A site made largely of β-strands poses a mixed chemical problem: a binder must satisfy exposed backbone groups while accommodating hydrophobic and charged side chains that lie close together. Here the site belongs to the sporulation protein YqfC from Bacillota, and the binder is an antibody Fv. All structures and binding outcomes below are predictions, with no measurements behind them.

Target: MGDIMLKDLRTYILENEFKINILIGKIDIVNYIEIDHFDDTKIMVRYEKGLVVIKGENLTISKLLNDELLILGKIKSFEFK

Starting Fv: VH: QVQLVQSGAEVKKPGSSVKVSCKASGGTFSRTIVSWVRQAPGQGLEWMGWILTVSGDTNYAQKFQGRVIITADESSNTAYMELNSLKSEDTAVYYCAKGPSGGSGGYSLSEALLLGIWGQGTMVTVSS VL: DIVLTQTPLSLPVSLGDQASISCRSSQSLLNSNGNIYLHWYLQKPGQSPKLLIYKGSNRFSGVPDRFSGSGSGTDFTLKISRVEAEDLGVYFCSQSRLFDPVTFGAGTKLELK

Predicted starting complex, target first:
Amino acid sequence: MGDIMLKDLRTYILENEFKINILIGKIDIVNYIEIDHFDDTKIMVRYEKGLVVIKGENLTISKLLNDELLILGKIKSFEFK
Amino acid sequence: QVQLVQSGAEVKKPGSSVKVSCKASGGTFSRTIVSWVRQAPGQGLEWMGWILTVSGDTNYAQKFQGRVIITADESSNTAYMELNSLKSEDTAVYYCAKGPSGGSGGYSLSEALLLGIWGQGTMVTVSS
Amino acid sequence: DIVLTQTPLSLPVSLGDQASISCRSSQSLLNSNGNIYLHWYLQKPGQSPKLLIYKGSNRFSGVPDRFSGSGSGTDFTLKISRVEAEDLGVYFCSQSRLFDPVTFGAGTKLELK
Repeated sequence: MGDIMLKDLRTYILENEFKINILIGKIDIVNYIEIDHFDDTKIMVRYEKGLVVIKGENLTISKLLNDELLILGKIKSFEFK
Repeated sequence: QVQLVQSGAEVKKPGSSVKVSCKASGGTFSRTIVSWVRQAPGQGLEWMGWILTVSGDTNYAQKFQGRVIITADESSNTAYMELNSLKSEDTAVYYCAKGPSGGSGGYSLSEALLLGIWGQGTMVTVSS
Repeated sequence: DIVLTQTPLSLPVSLGDQASISCRSSQSLLNSNGNIYLHWYLQKPGQSPKLLIYKGSNRFSGVPDRFSGSGSGTDFTLKISRVEAEDLGVYFCSQSRLFDPVTFGAGTKLELK
């Protein structure tokens, strides 16, 4: 088994995995299924294994792409359900 | 209740451009998705694209990619659709439409993409 | 693109008849969370389209209860229990499945015999 095959498999897994990337003043959500709810204090994001509830202040959508969501605002909490 | 009022009919020559405006009255374009849909005479409905008004992010139908520019100005409650390099087959009524509401009670993405409120339509005729 | 096939393309009726319009999608419009991305619009002559039914079965504000939507997955139906003169026009199904371009069916013209 070559290193190239293992790198290809790992890259594939990482590209398809649900991820929440927390940046200064930004939240990047990747490979979500749907946004079940969005307002300026709460976001509910559906993924393969369940739901994540994000609470904060002044939440706004900065970018909405095919499988990527970029949110601006102050994040108070995350809860996986 | 929110109403969408579009700019008036236009007659254009082939190769030119048209820019149609869509103004919200009795409400706002804030935090919503606005779509543009056209209908050639005697034909069905054809989605052109949408814009997320808060960010300016757009999604265009492949057929119009490179020819259409959708913009929005939240401060004036106005969205715009510009179609370039016009051809006779672009003769159609052009509609703007938006989701029914995204107020303080929140919304889902699927509800934001509904075409709940439509403008009156703008006839664009492309002829020499 | 997701293709929506409406049948029939023309539906002649008498006032008071029941009417039924079918929409079949080339791909499932049912989300794992139970959301349905299929919607119905009515365009009366000389008017803009109006939303009637959203998410498969929900009546939009102001839509009479003689309109009902049903179905899931790929097969959807709009029913009118008693057709009135104001119901005449062209009915479109539409889908707004996430990450796909919005598409419409070709339309079904509801007209008097």

Binder residues are marked HC (heavy chain) or LC (light chain) and numbered sequentially along each chain; unmarked residues belong to the target. Initially, CDR-H3 lies along the strand from Glu34 to Phe38, and CDR-H2 meets the strand from Ile61 to Leu64. Each step modifies the template, the best design so far.

## Step 1: CDR-H3

HC Gly106Asn replaces a glycine that grazes His37, Phe38 and Asp39. Introduced into the template, it produces a predicted loss in binding. No reliable pose emerges; the loop may need glycine's flexibility or small size.

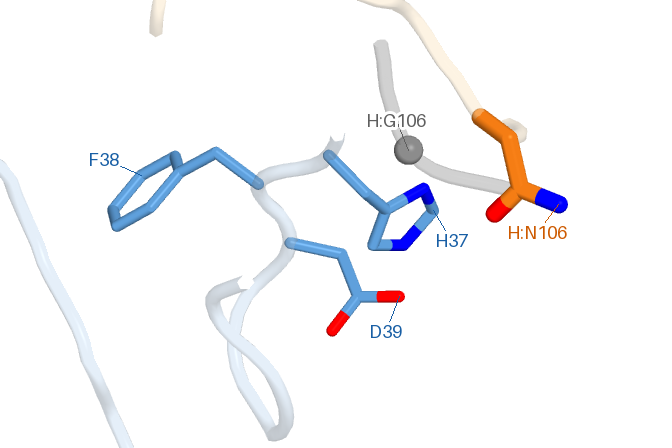
HC Gly106Asn is overlaid on the earlier pose near His37, Phe38 and Asp39, with the old residue gray, the new orange and the target blue. Each close-up shows one of several predicted models, with close polar atoms joined by dashes; the text goes by what most predictions agree on, which may be fewer bonds.

## Step 2: The heavy-chain loops

HC Arg31Lys, HC Ser55Pro and HC Ser104Arg enter together. HC Arg31 contacts Asp40 and the Leu59 backbone, HC Ser55 hydrogen-bonds to the Ser62 backbone, and HC Ser104 has no lasting partner. Once they are introduced, the modelled interaction weakens. The pose becomes uncertain, and their effects cannot be separated.

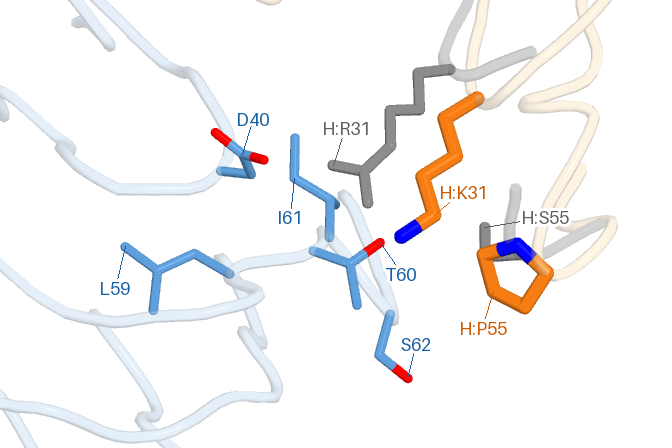
HC Arg31Lys and HC Ser55Pro are overlaid on the earlier pose near Asp40 and Leu59 through Ser62.

## Step 3: CDR-L3

LC Leu98Asn replaces a leucine resting against Glu34. It would seem to leave predicted affinity much higher, and the variant becomes the template. The asparagine only brushes Asn66, but HC Asp57 gains a salt bridge to Lys63 and HC Ser55 bonds to the Ile61 backbone. Removing a hydrophobic group from beside a carboxylate may let the Fv settle differently.

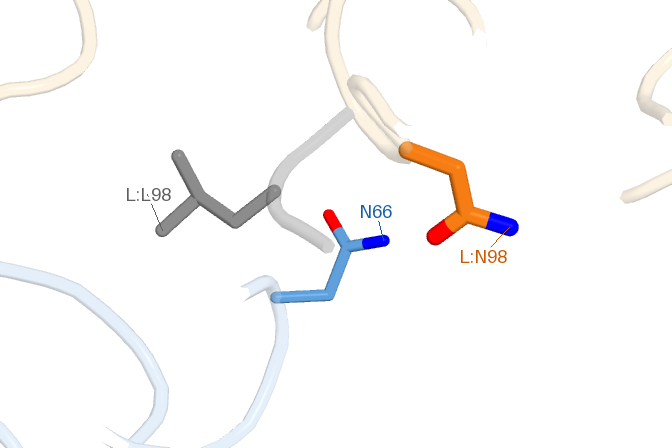
LC Leu98Asn is shown near Asn66, with the old binder overlaid on the new pose.

## Step 4: CDR-L1 and CDR-L3

LC Asn31Ser and LC Asp100Gly alter, respectively, a hydrogen-bond partner of the Ile33 backbone and a marginal neighbor of Asn66. This pair greatly weakens predicted binding. Without a dependable pose, the cause remains unclear.

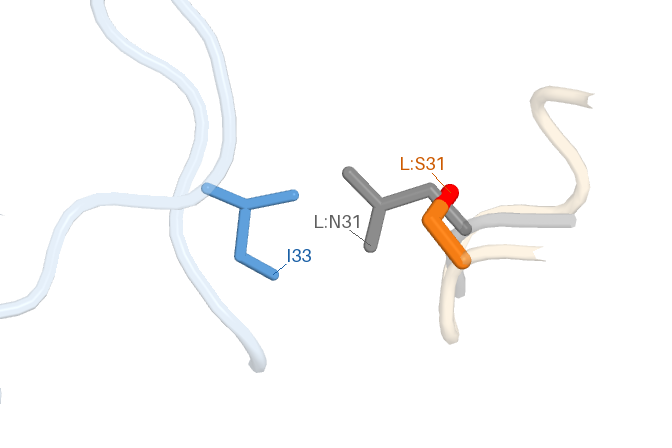
LC Asn31Ser is shown beside Ile33.

## Step 5: CDR-H3 and the light chain

HC Tyr107Ser, at a residue paired backbone to backbone with Phe38, joins LC Asn31Leu and LC Asp100Val, beside Ile33 and Asn66. Introduced into the template, they produce a predicted gain in binding, and all are carried forward.

HC Ser107 keeps the backbone pairing, LC Leu31 packs against Ile33, and the LC Val100 backbone bonds to Asn66. Matching leucine to isoleucine plausibly helps, although no substitution is tested alone.

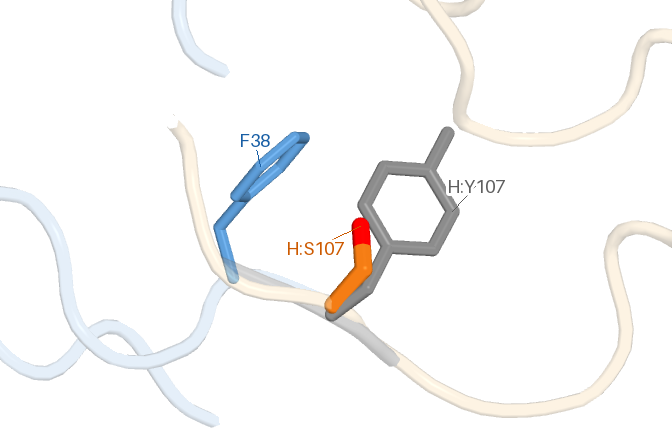
HC Tyr107Ser is shown beside Phe38.

## Step 6: CDR-H3

HC Ser110Arg replaces a serine that hydrogen-bonds to Glu34 through both backbone and side chain. Once it is introduced, the computed interaction weakens. Arginine forms a salt bridge with Glu34 and reaches the Ile33 backbone, while HC Ala112 loses Phe38. The contacts do not readily explain the loss: an added ion pair guarantees nothing.

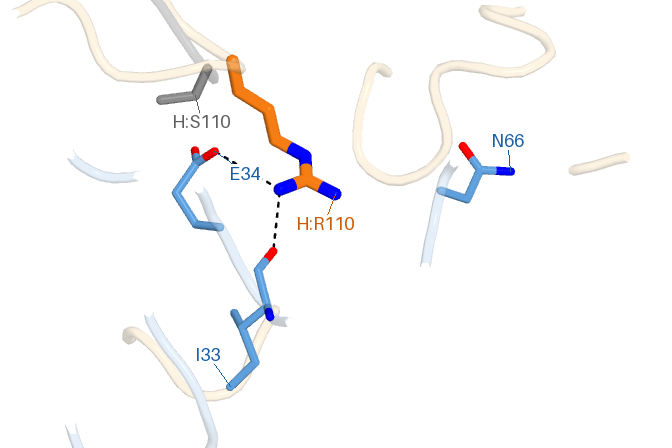
HC Ser110Arg is shown with Ile33, Glu34 and Asn66.

## Step 7: CDR-H3 and CDR-L1

HC Leu109Ile is combined with LC Tyr37Ser. The leucine pairs with the Ile35 backbone and contacts Ile35 and Leu64; the tyrosine hydrogen-bonds to Glu34. Predicted affinity ends up much lower. Isoleucine keeps the leucine's contacts and adds Phe38, whereas serine loses touch with the target. Either β-branching or the missing aromatic side chain could be responsible.

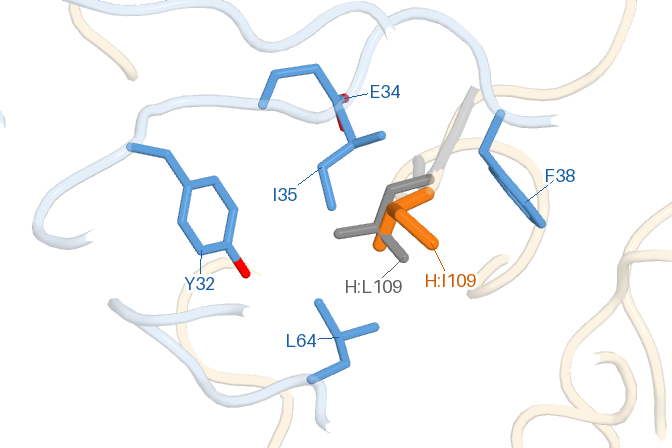
HC Leu109Ile is shown among Tyr32, Glu34, Ile35, Phe38 and Leu64.

## Step 8: CDR-H2 and the light chain

HC Asp57Asn, LC Asn33Asp and LC Val100Arg alter residues engaging, respectively, Ser62 through Leu64, Ile33 and Asn66. This set weakens predicted binding. HC Asn57 loses the Lys63 salt bridge and Leu64 backbone bond, LC Asp33 stays against Ile33, and LC Arg100 trades Asn66 for Leu65. Placing charges beside hydrophobic residues may contribute.

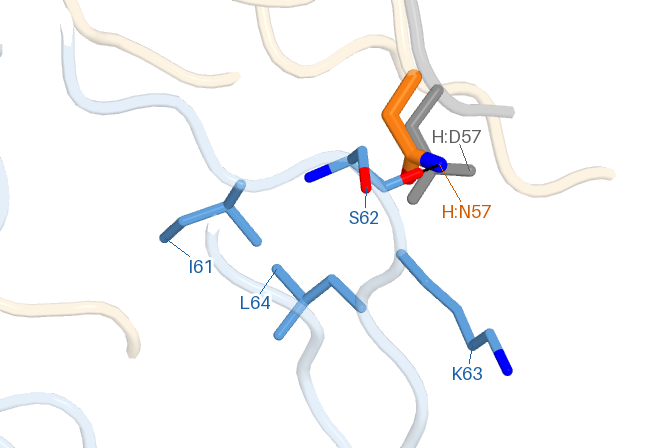
HC Asp57Asn is shown with Ile61 through Leu64.

## Step 9: CDR-H1 and CDR-H3

HC Arg31Tyr, HC Ile33Arg and HC Ser110Trp replace residues that lie against Asp39, skim Leu64 and bond to Glu34, respectively. Introduced into the template, they produce a large predicted loss in binding. No credible pose results; crowding is possible, but no single substitution can be blamed.

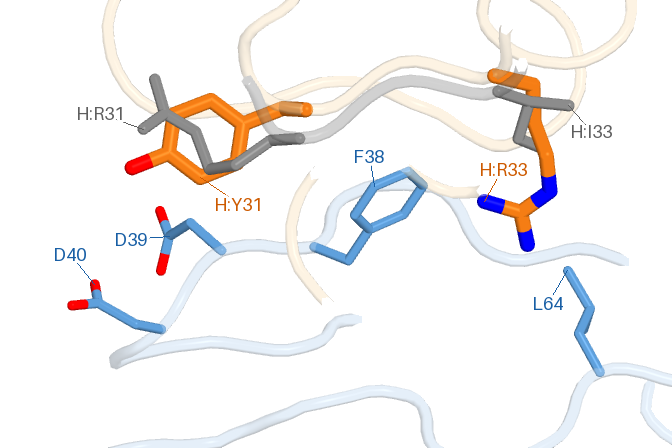
HC Arg31Tyr and HC Ile33Arg are shown with Phe38, Asp39, Asp40 and Leu64.

## Step 10: CDR-H2

HC Asp57Phe removes the carboxylate that pairs with Lys63 and bonds to the Leu64 backbone. Once it is introduced, the modelled interaction persists essentially unaltered, so the template stays. The ring lies along Ser62 through Leu65, and this packing apparently offsets the lost polar bonds.

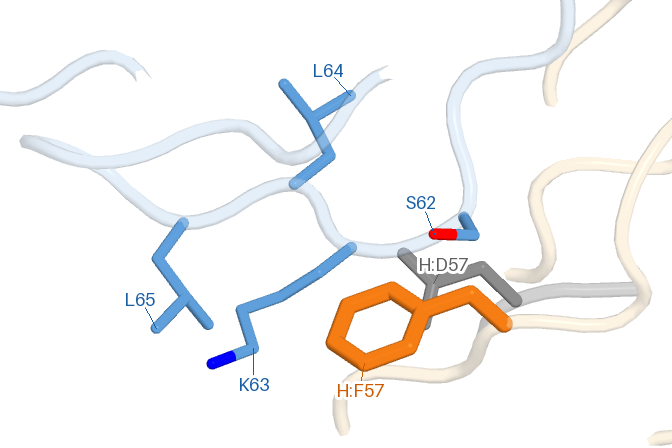
HC Asp57Phe is shown with Ser62 through Leu65.

## Step 11: CDR-H3

HC Ser107Arg changes a residue whose backbone pairs with Phe38. It would seem to leave predicted affinity about where it was, and is not retained. The pairing survives, suggesting that the main chain does the work here.

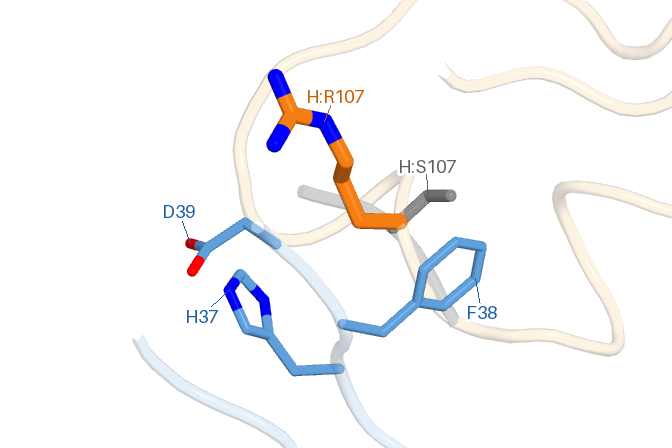
HC Ser107Arg is shown with His37, Phe38 and Asp39.

## Step 12: CDR-H2, CDR-H3 and CDR-L3

HC Asn59Thr and HC Ser107Thr alter partners of the Leu64 and Phe38 backbones, while LC Phe99Val replaces a ring covering Leu64, Leu65 and Asn66. This combination weakens predicted binding. HC Thr107 keeps its pairing, but HC Thr59 loses its hydrogen bond and LC Val99 reaches only Asn66. Poorer coverage around Leu64 is a likely cause.

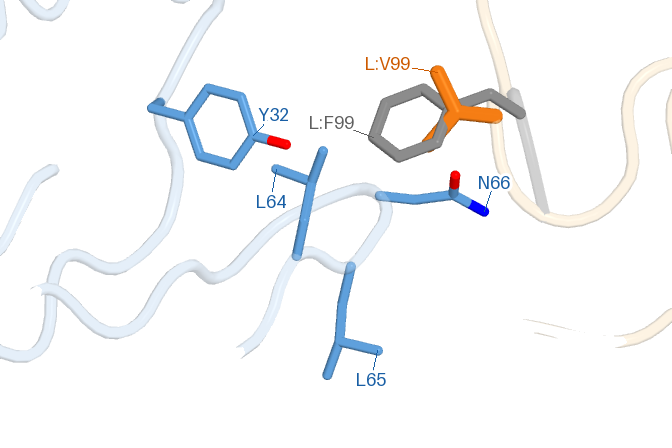
LC Phe99Val is shown with Tyr32, Leu64, Leu65 and Asn66.

## Step 13: CDR-H2 and CDR-L3

HC Leu52Thr, at a contact with Phe38 and Ile61, accompanies LC Val100Ala, whose backbone bonds to Asn66. Introduced into the template, they produce a predicted loss in binding. Alanine preserves that bond, but threonine scarcely reaches Ile61. Reduced hydrophobic bulk probably matters, though either position could contribute.

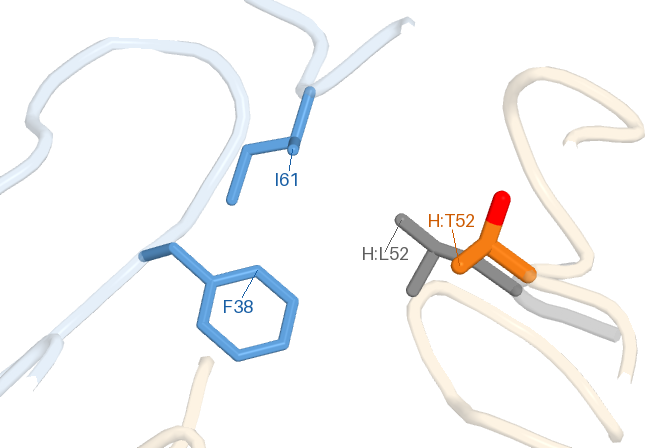
HC Leu52Thr is shown with Phe38 and Ile61.

## Step 14: CDR-H2

HC Ser55Phe replaces a hydroxyl bonded to the Ile61 backbone. Once it is introduced, the computed interaction weakens sharply. The ring rests against Thr60 and cannot make that bond, suggesting that this position needs a small polar side chain.

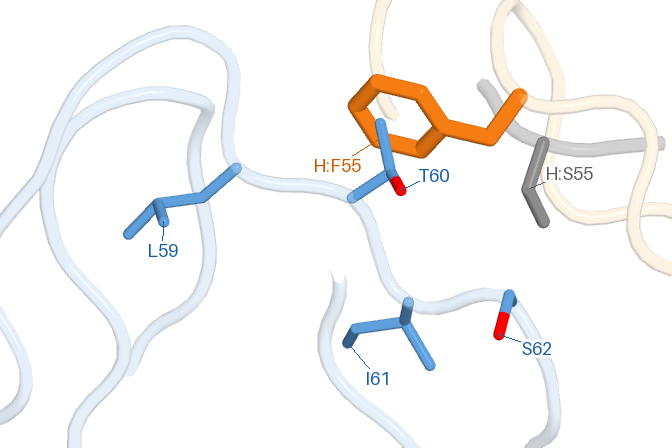
HC Ser55Phe is shown with Leu59 through Ser62.

## Step 15: CDR-H2

HC Leu52Ile reshapes the side chain touching Phe38 and Ile61. Predicted affinity remains about where it was, and the template keeps leucine. Isoleucine holds Ile61 and exchanges Phe38 for Leu64, so hydrophobic bulk seems more important than exact shape.

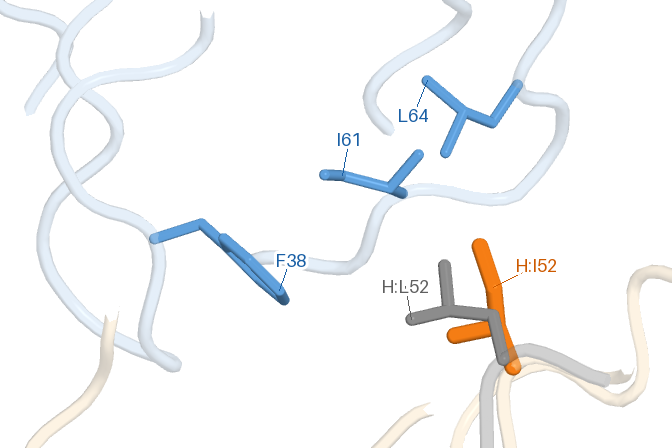
HC Leu52Ile is shown with Phe38, Ile61 and Leu64.

## Step 16: CDR-H3

HC Ser108Trp and HC Ser110Arg replace serines that contact Asp36 and Glu34, respectively. This pair strengthens predicted binding and enters the template.

Tryptophan packs against Ile35 and Phe38 and pairs with the Ile35 backbone, while arginine engages Ile33 and Glu34 without a salt bridge. The bonds from HC Ser107 to Phe38 and LC Tyr37 to Glu34 disappear. Since arginine alone was unfavorable, the gain presumably comes from tryptophan covering hydrophobic surface, either independently or in concert with it.

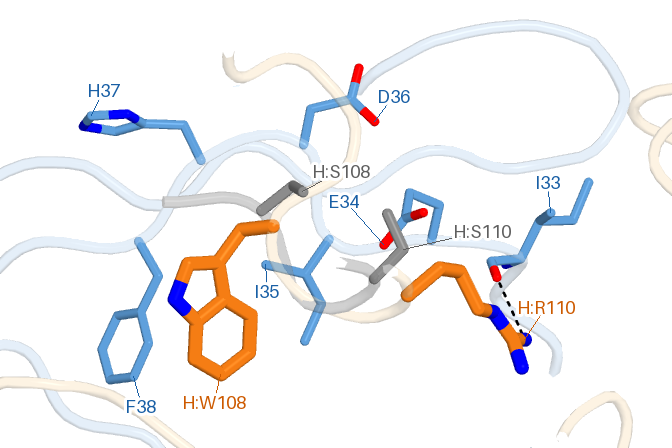
HC Ser108Trp and HC Ser110Arg are shown along Ile33 through Phe38.

## Step 17: CDR-H1, CDR-H2 and CDR-L1

HC Arg31Met, HC Asn59Leu and LC Ser32Arg alter contacts with, respectively, Phe38 and Asp39, the Leu64 backbone, and Glu48. Introduced into the template, they produce a large predicted loss in binding. Leucine cannot supply asparagine's side-chain hydrogen bond, but with no trustworthy pose the cause is unresolved.

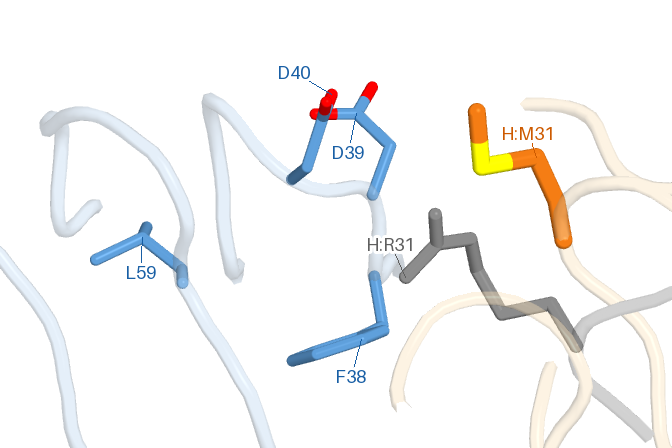
HC Arg31Met is shown with Phe38, Asp39, Asp40 and Leu59.

## Step 18: CDR-L1 and CDR-L3

LC Leu31Tyr and LC Asn98Pro replace residues lying against Ile33 and Asn66. Once they are introduced, the modelled interaction weakens greatly. The pose is uncertain; tyrosine's bulk or proline's constrained backbone could be the cause.

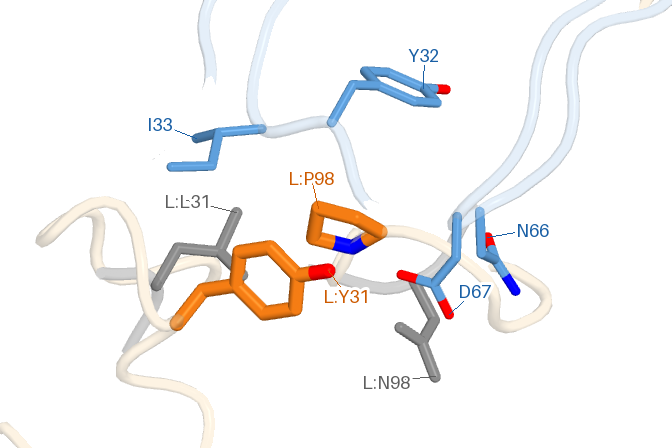
LC Asn98Pro and LC Leu31Tyr are overlaid on the earlier pose near Tyr32, Ile33, Asn66 and Asp67.

## The resulting design

The best design comes from step 16 and carries HC Tyr107Ser, HC Ser108Trp, HC Ser110Arg, LC Asn31Leu, LC Leu98Asn and LC Asp100Val. It is predicted to bind far better than the starting Fv, with a confidently modelled interface.

Final Fv: VH: QVQLVQSGAEVKKPGSSVKVSCKASGGTFSRTIVSWVRQAPGQGLEWMGWILTVSGDTNYAQKFQGRVIITADESSNTAYMELNSLKSEDTAVYYCAKGPSGGSGGSWLREALLLGIWGQGTMVTVSS VL: DIVLTQTPLSLPVSLGDQASISCRSSQSLLLSNGNIYLHWYLQKPGQSPKLLIYKGSNRFSGVPDRFSGSGSGTDFTLKISRVEAEDLGVYFCSQSRNFVPVTFGAGTKLELK

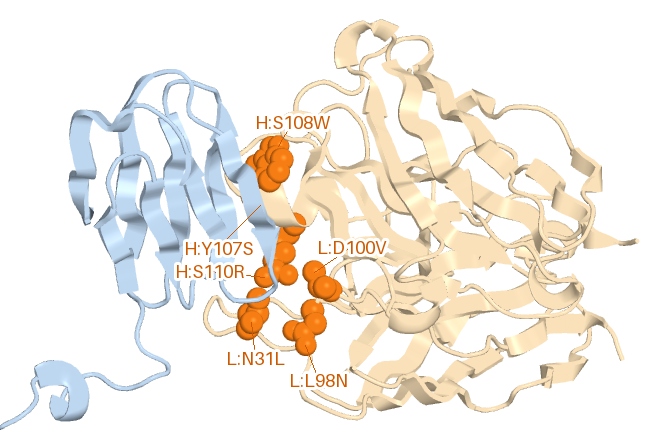
The final complex is shown with the target pale blue, the binder pale orange and the substituted side chains as orange spheres.

The predictions favor a binder that hydrogen-bonds to the backbones of both strands and covers the hydrophobic surface between them. CDR-H3 pairs with the backbone at Ile35 and Asp36, while HC Trp108, HC Leu109, leucine or isoleucine at HC 52, and LC Phe99 collectively cover Ile35, Phe38, Ile61, Leu64 and Leu65. Small polar side chains at HC 55 and HC 59 satisfy the Ile61 and Leu64 backbones, and HC 57 accepts either aspartate or phenylalanine. Asparagine is strongly preferred to leucine at LC 98, and leucine at LC 31 appears to suit Ile33.

The predictions disfavor asparagine in place of HC Gly106, a bulky ring at HC 55, and arginine at HC 110 without the neighboring tryptophan. Shrinking the hydrophobes at HC 52 or LC 99 and replacing HC Arg31 also look risky, although those substitutions were tested only in combinations.